# Editing a minibinder against a phage tail terminator-like protein

The target is a phage tail terminator-like protein from an unclassified *Haematobacter*.

Target sequence: MPVPAIETRIWMALKNRLLSLSLPPIAWPAAIFEKPDGPWIDVMNIMADNARIMVGSRGQHDRSGTLQLLVHHKLGTDYALSQETAGQIAAHFWPDLNMEFLGVRVRVIRAPDVHEGYRSDDGWWVTPIRIRWQSFS

Starting minibinder: MSEKEKAFKKFIKDFKDKAKEFKEKGASAEAFDDMLLEFWEKSERLLAETGPSADLYELSQDFDKEFLKEMEKIYKELQ

Co-folded model of the target and the binder:
């Protein structure tokens, strides 16, 4: 029997891993979120495609995607603090990390990309982090 | 204890009670999976509707952590 709601279980695994860190407030997808006075993070999981590992109806599913975090620090915050936060997140999702939840295994396939930060229109320094993952279930 | 905290605690209790009921009646693995996903959907609705203000963010994250931990615990006990 194929694993039901595999996309949901992948998200559960990723969310569970994020929650194991002590992070600033997270704006979860689709949730109401009030921006704090301090740092905060916007999280989105971007699914790439659906592929099968095995031929036929009995095959495992092959999923991949990107967990994207946009780390926000108010403009005027010490740049080193924004870099430290991004670095801690990147270090927590090391290459070949396996995250297992409800029978679904999600693996980080390479070192997270910490992109150059930018200024937002509403007064934040934003540091993007992209974590490539893959799941064969 | 705040109303939000009471709602979160009640949710966790209801989940544990339902899991115990399913164990006692010998529910199938498929029935357990359906129950887990139903409670996950309910938890997401509860979090979305009560979305954390900056002041209550830690309470919501503590609930999230506890529920996911209990869900995984129950799943592993059935395997």

All structures here are models, and every statement about binding is a prediction drawn from them, not a measurement.

## Mutant 1

A48M, Y57W, Q61E and M71L were made in the starting binder, the first incumbent. On the target, Ala48 grazed Ile32, Tyr57 lay against Pro24 and Pro25, Gln61 met Leu19, and Met71 touched Met12, Phe101 and Leu102. Predicted affinity decreased sharply. The binder could not be placed reliably, leaving the cause unclear.

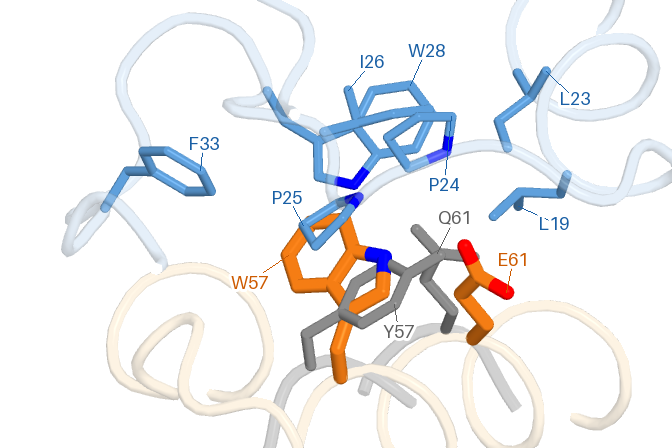
Y57W and Q61E, with old side chains gray, new ones orange, and target residues including Leu19, Pro24 and Pro25 blue. Here and below, any dashes link polar atoms that lie close in one sampled model; the description keeps to bonds found in a majority of the models.

## Mutant 2

E44D shortened a side chain salt-bridged to target Lys15, alongside Q61A, M71A and Y75F. Tyr75 had rested on target Leu102 and Gly103. The set was predicted to destabilize the complex greatly. No dependable pose emerged, but trimming several contacting side chains plausibly left gaps.

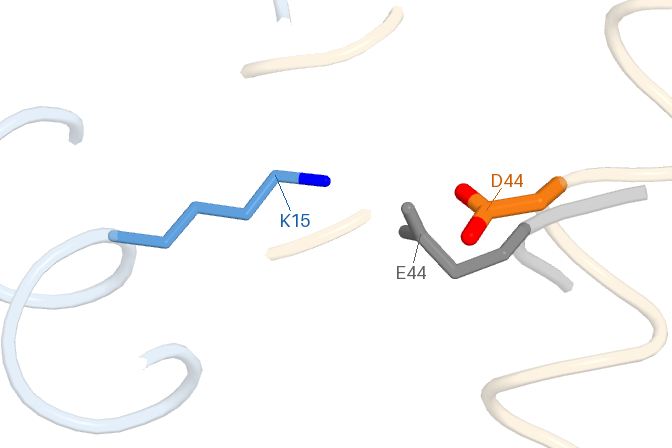
E44D overlaid on the incumbent's pose, with target Lys15.

## Mutant 3

A54G removed a methyl group touching target Pro36, while M71L and Y75V altered the residues beside target Leu102. Predicted affinity fell steeply, and the binding mode was uncertain. Glycine and valine both favor helices less than the residues they replaced, which may have contributed.

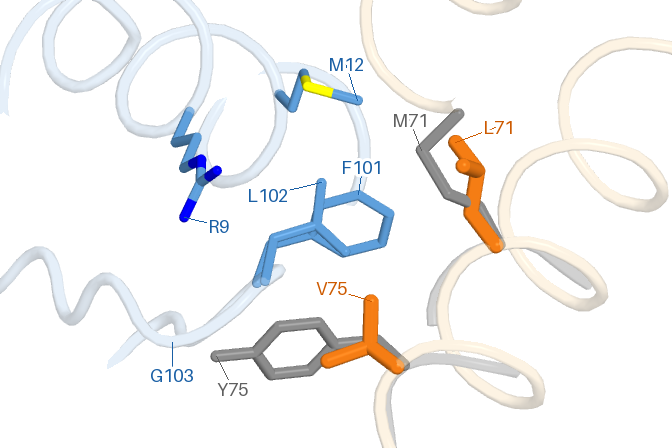
M71L and Y75V near target Met12, Phe101, Leu102 and Gly103.

## Mutant 4

This mutant combined W40V, E49M, L68Y and E72M. Trp40 covered target Thr8, Trp11 and Met12, while Glu49 had no lasting partner. Leu68 touched target Asn16 and Phe101, and Glu72 met Phe101 and hydrogen-bonded to the Leu102 backbone. Strong destabilization was predicted, with no trustworthy pose. Valine may be too small to replace a broad ring.

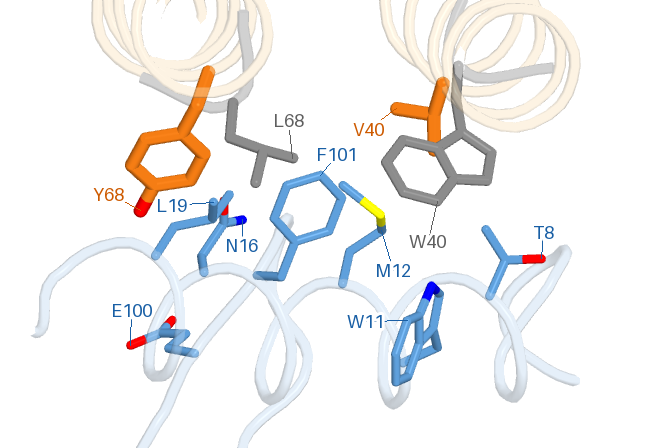
W40V and L68Y with target Thr8, Trp11, Met12, Asn16 and Phe101.

## Mutant 5

E30N changed a residue brushing target Met1, and A54P and L68N changed those at target Pro36 and Phe101. Predicted affinity decreased greatly. Asn68 hydrogen-bonded to target Asn16 and still touched Phe101, while Pro54 grazed target Glu34. However, the binder shifted, separating Asp33, Leu37 and Trp40 from target Arg9, Ala5 and Trp11, respectively. The new contacts apparently could not compensate.

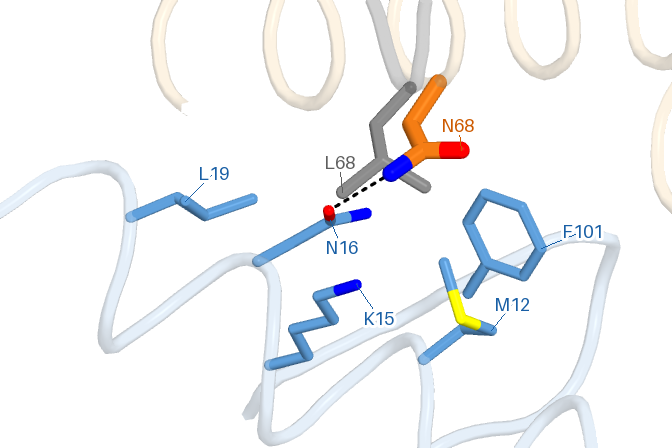
L68N with target Asn16 and Phe101.

## Mutant 6

E30A and L36M changed residues with little or no target contact. Y57D and M71F changed those on the target's Pro24–Pro25 pair and Met12 patch. The complex was predicted to be far less stable, and its geometry was unresolved. A small, charged aspartate seems a poor substitute for a ring lying against prolines.

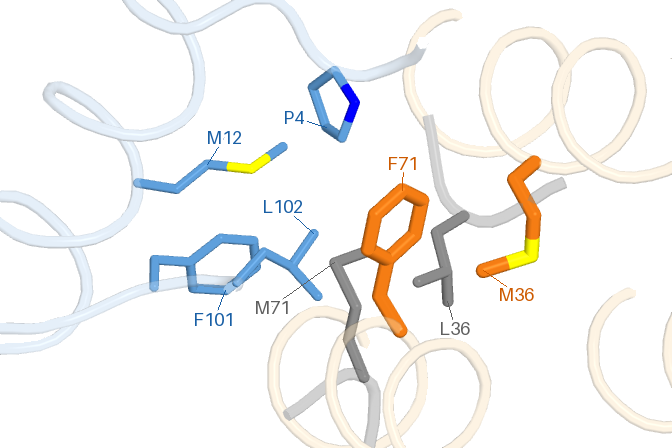
M71F and L36M near target Pro4, Met12, Phe101 and Leu102.

## Mutant 7

L37V shortened a residue touching target Pro4 and Ala5, while E72Q and Y75H altered those along target Phe101 to Gly103. Predicted affinity decreased. Val37 lost Ala5, His75 lost Gly103, and Gln72 moved its hydrogen bond to the target's Glu100 backbone. Binder Trp40 also left target Trp11, and Met71 left Phe101 and Leu102, suggesting that thinner packing was responsible.

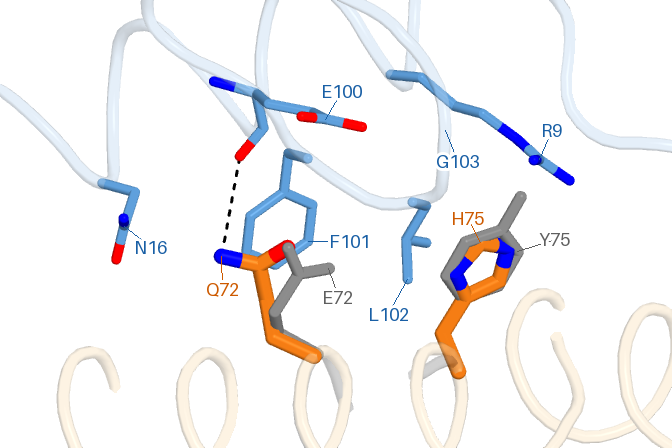
E72Q and Y75H beside target Glu100, Phe101, Leu102 and Gly103.

## Mutant 8

L36M came with G51L, in the binder loop skimming target Ile32, and with Q61V and E72M, at target Leu19 and Phe101. These were predicted to destabilize the complex severely. No reliable pose showed why, though methionine cannot reproduce the side-chain hydrogen bond of Glu72.

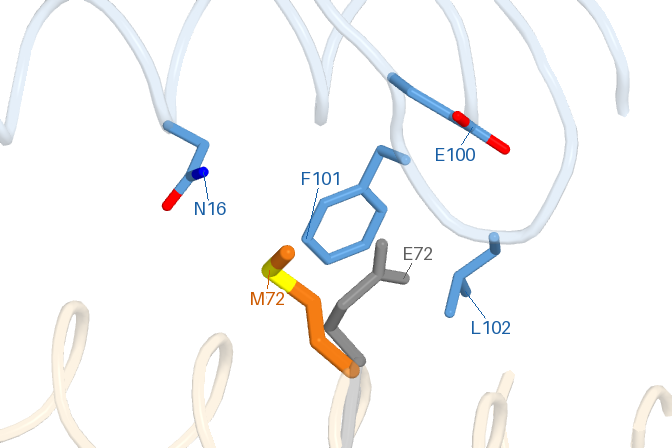
E72M near target Phe101 and Leu102.

## Mutant 9

L36M was paired with W40F, on the target's Thr8–Trp11–Met12 patch, and S53T, at a loop residue lightly touching target Glu34. Predicted affinity increased, and this mutant became the incumbent.

Phe40 kept the tryptophan's partners and added target Lys15. Thr53 settled against Glu34, and Met36 grazed Met12. Binder Glu44 gained a hydrogen bond to target Trp11, and Ala48 reached target Ala31. In exchange, Gln61 loosened from target Leu19, Met71 left Phe101, and Glu72 lost its hydrogen bond. The smaller ring may have allowed closer seating, although no edit was tested alone.

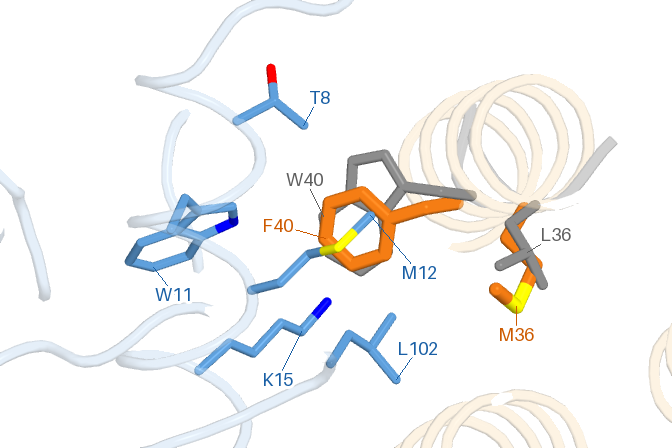
W40F and L36M with target Thr8, Trp11, Met12 and Lys15.

## Mutant 10

G51S, Y57F and M71K were made in the new incumbent. Gly51 skimmed target Ile32, Tyr57 touched target Pro25 and hydrogen-bonded to the Ile26 backbone, and Met71 rested on target Met12. Predicted affinity dropped markedly, with no credible pose. Losing the tyrosine hydroxyl and placing charge beside Met12 could both be costly.

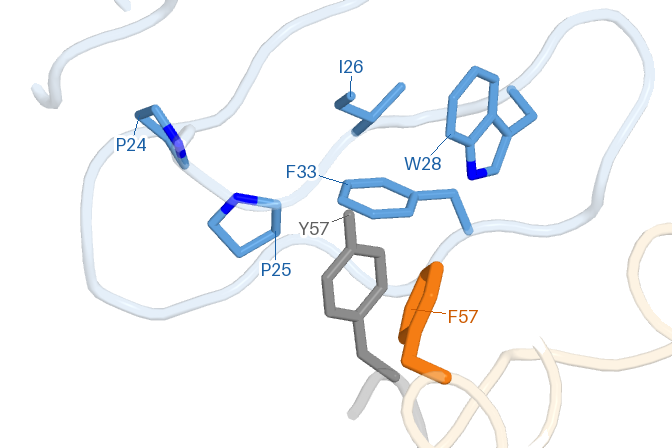
Y57F overlaid on the incumbent's pose, near target Pro25 and Ile26.

## Mutant 11

S43G changed a residue without a steady partner, Q61V one just reaching target Leu19, and M71I one on target Met12. A large decrease in affinity was predicted. The placement was unreliable, but glycine and two beta-branched residues might weaken the binder's helices.

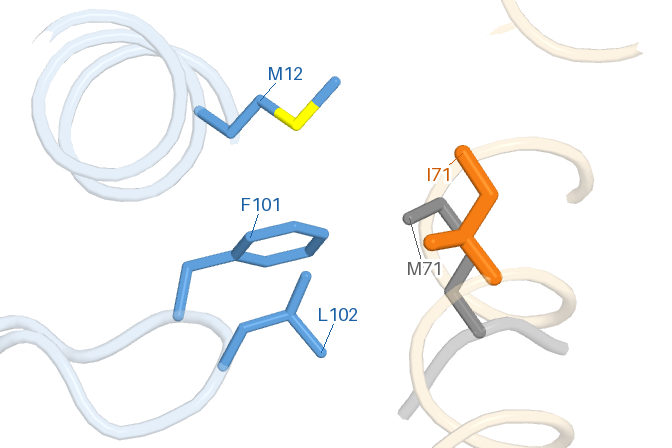
M71I near target Met12, Phe101 and Leu102.

## Mutant 12

F40S replaced the ring on the target helix, while D64W and K65L replaced residues touching target Leu19. Asp64 also formed a salt bridge with target Lys15. The edits were predicted to destabilize the complex heavily and left no convincing pose. Giving up both aromatic packing and a charge pair is a likely explanation.

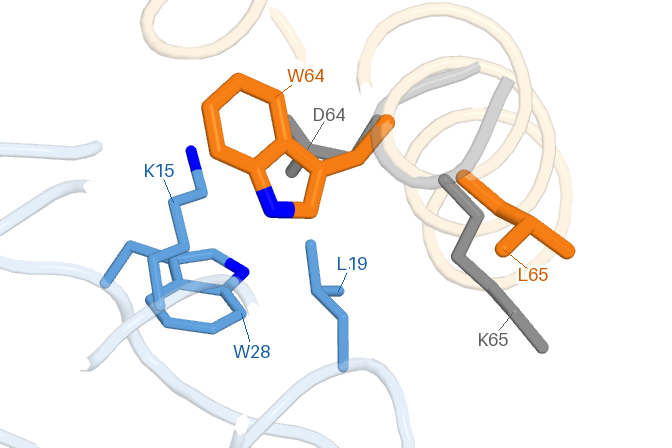
D64W and K65L overlaid on the incumbent's pose, with target Lys15 and Leu19.

## Mutant 13

A48P, D64E, L68A and Y75T changed residues contacting target Ala31, Lys15, Phe101 and Gly103, respectively. Predicted affinity decreased substantially, and the pose was indeterminate. Glutamate preserved the charge, but proline may have disturbed its helix, and alanine and threonine offer less packing surface.

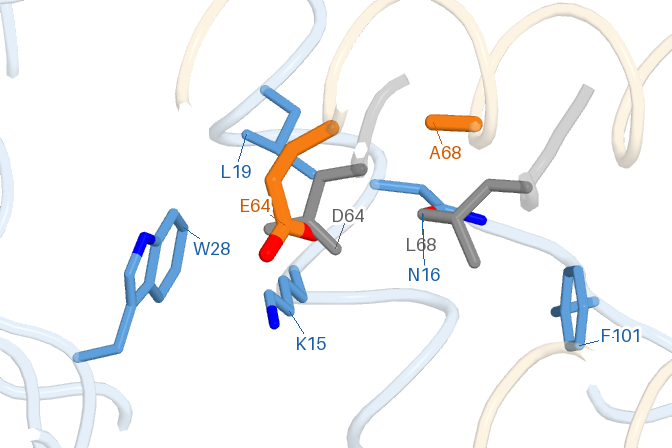
D64E and L68A near target Lys15, Asn16, Leu19 and Phe101.

## Mutant 14

F40I, E41D, A48M and L68I were combined. Glu41 had only brushed target Thr8, while the others sat on the target's Trp11 patch, Ala31 and Phe101. The predicted complex was much less stable. Ile68 kept its partners and added target Met12, but Asp41 and Met48 made little or no contact. Ile40 left its patch for target Phe101, and Glu44 lost its hydrogen bond to Trp11. Together with the valine and serine mutants, this suggests that position 40 needs a ring.

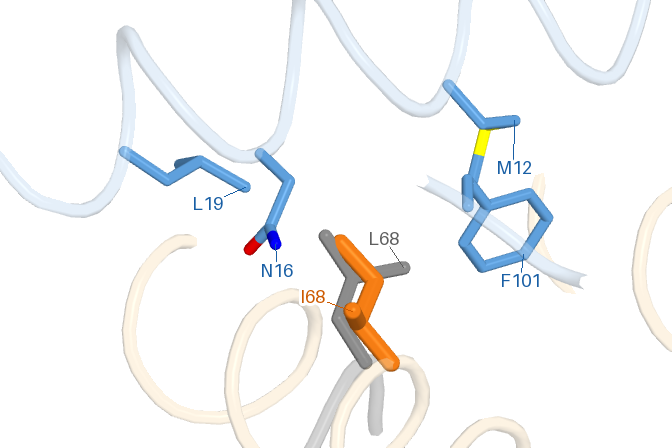
L68I with target Met12, Asn16 and Phe101.

## Mutant 15

D34S altered a residue grazing target Pro4, and A48T and M71P altered those on target Ala31 and Met12. Predicted affinity fell a long way. The model gave no dependable pose, though a proline within a helix probably distorts it.

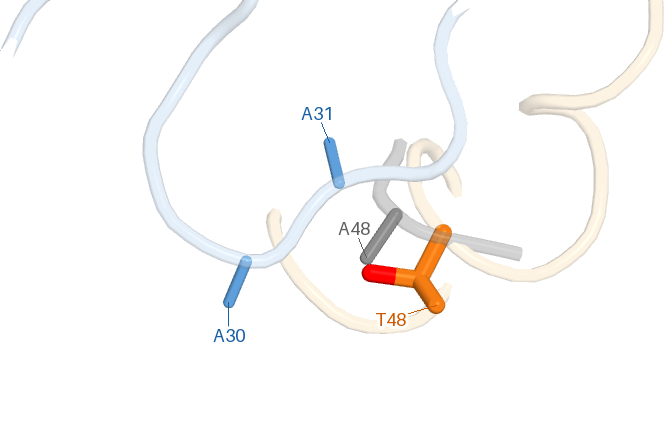
A48T overlaid on the incumbent's pose, beside target Ala30 and Ala31.

## Mutant 16

D34N and L47F changed residues faintly touching target Pro4 and Lys15, while E72R reversed the charge beside target Phe101. The combination was predicted to destabilize the complex strongly. With the binder's position uncertain, contacts offered no explanation.

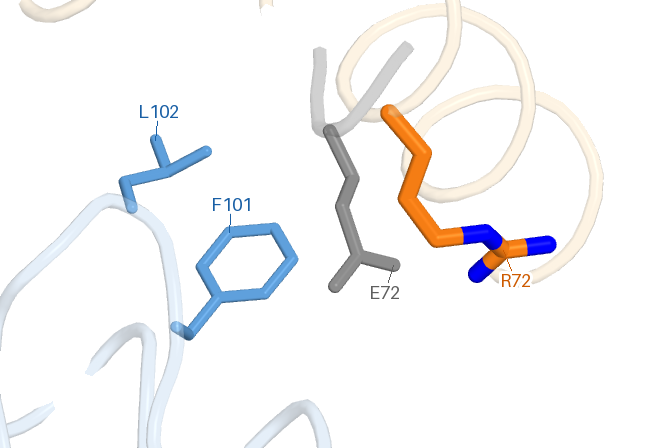
E72R overlaid on the incumbent's pose, near target Phe101 and Leu102.

## Mutant 17

The edits were L37I, P52S, A54P and D55E. Leu37 touched target Thr8, Pro52 skimmed target Ile32 and Glu34, and Ala54 and Asp55 had no steady partners. The set was predicted to stabilize the complex, making this mutant the incumbent.

Ile37 reached target Ala5 and Met12 as well as Thr8. Ser52 lay against target Phe33 and formed backbone-to-backbone hydrogen bonds with Ile32 and Glu34. Unlike proline, serine has a backbone NH to donate, which may explain this pairing. Pro54 made only glancing contact, and Glu55 nothing lasting. The credit cannot be divided among the edits.

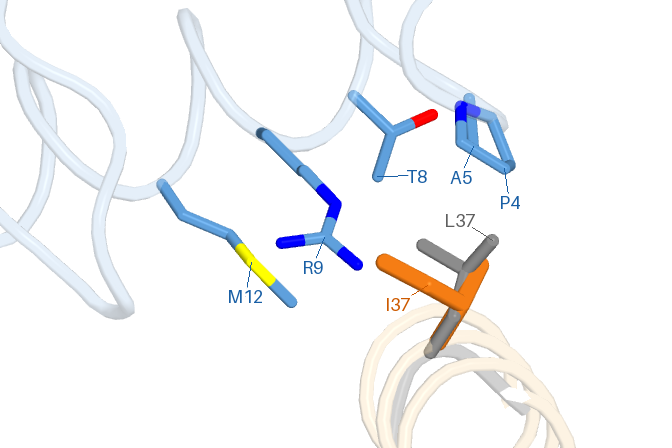
L37I with target Ala5, Thr8 and Met12.

## What the target favors

Mutant 17 was the best design overall, with a confidently modelled interface and higher predicted affinity than the start. It carried L36M, L37I, W40F, P52S, S53T, A54P and D55E.

Final sequence: MSEKEKAFKKFIKDFKDKAKEFKEKGASAEAFDDMMIEFFEKSERLLAETGSTPELYELSQDFDKEFLKEMEKIYKELQ

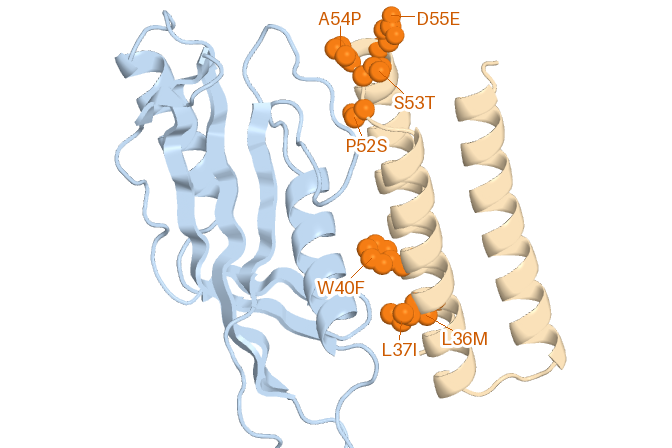
The final complex, with the target pale blue, the binder pale orange and the changed side chains as orange spheres.

On the target helix, the predictions favor an aromatic residue at binder position 40, preferably phenylalanine, with isoleucine at 37 and methionine at 71 also covering target Met12. Acidic residues border this patch: Asp33 pairs with target Arg9, and Glu44 and Asp64 with target Lys15.

Along the target's Ala31–Glu34 loop, they favor a small Ala48, a Ser52 whose backbone can hydrogen-bond, and Thr53. Binder Tyr57 supplies a ring for target Pro25 and a hydroxyl for the Ile26 backbone. Gln61 and Lys65 cover target Leu19, while Leu68, Glu72 and Tyr75 line target Phe101 to Gly103.

The predictions disfavor nonaromatic residues at 40, and every mutant replacing Tyr57, Leu68, Met71, Glu72 or Tyr75 lost predicted affinity. Because edits always came in groups, these preferences are tentative: L36M and A54P each appeared in mutants predicted to bind more weakly and in one predicted to bind more tightly.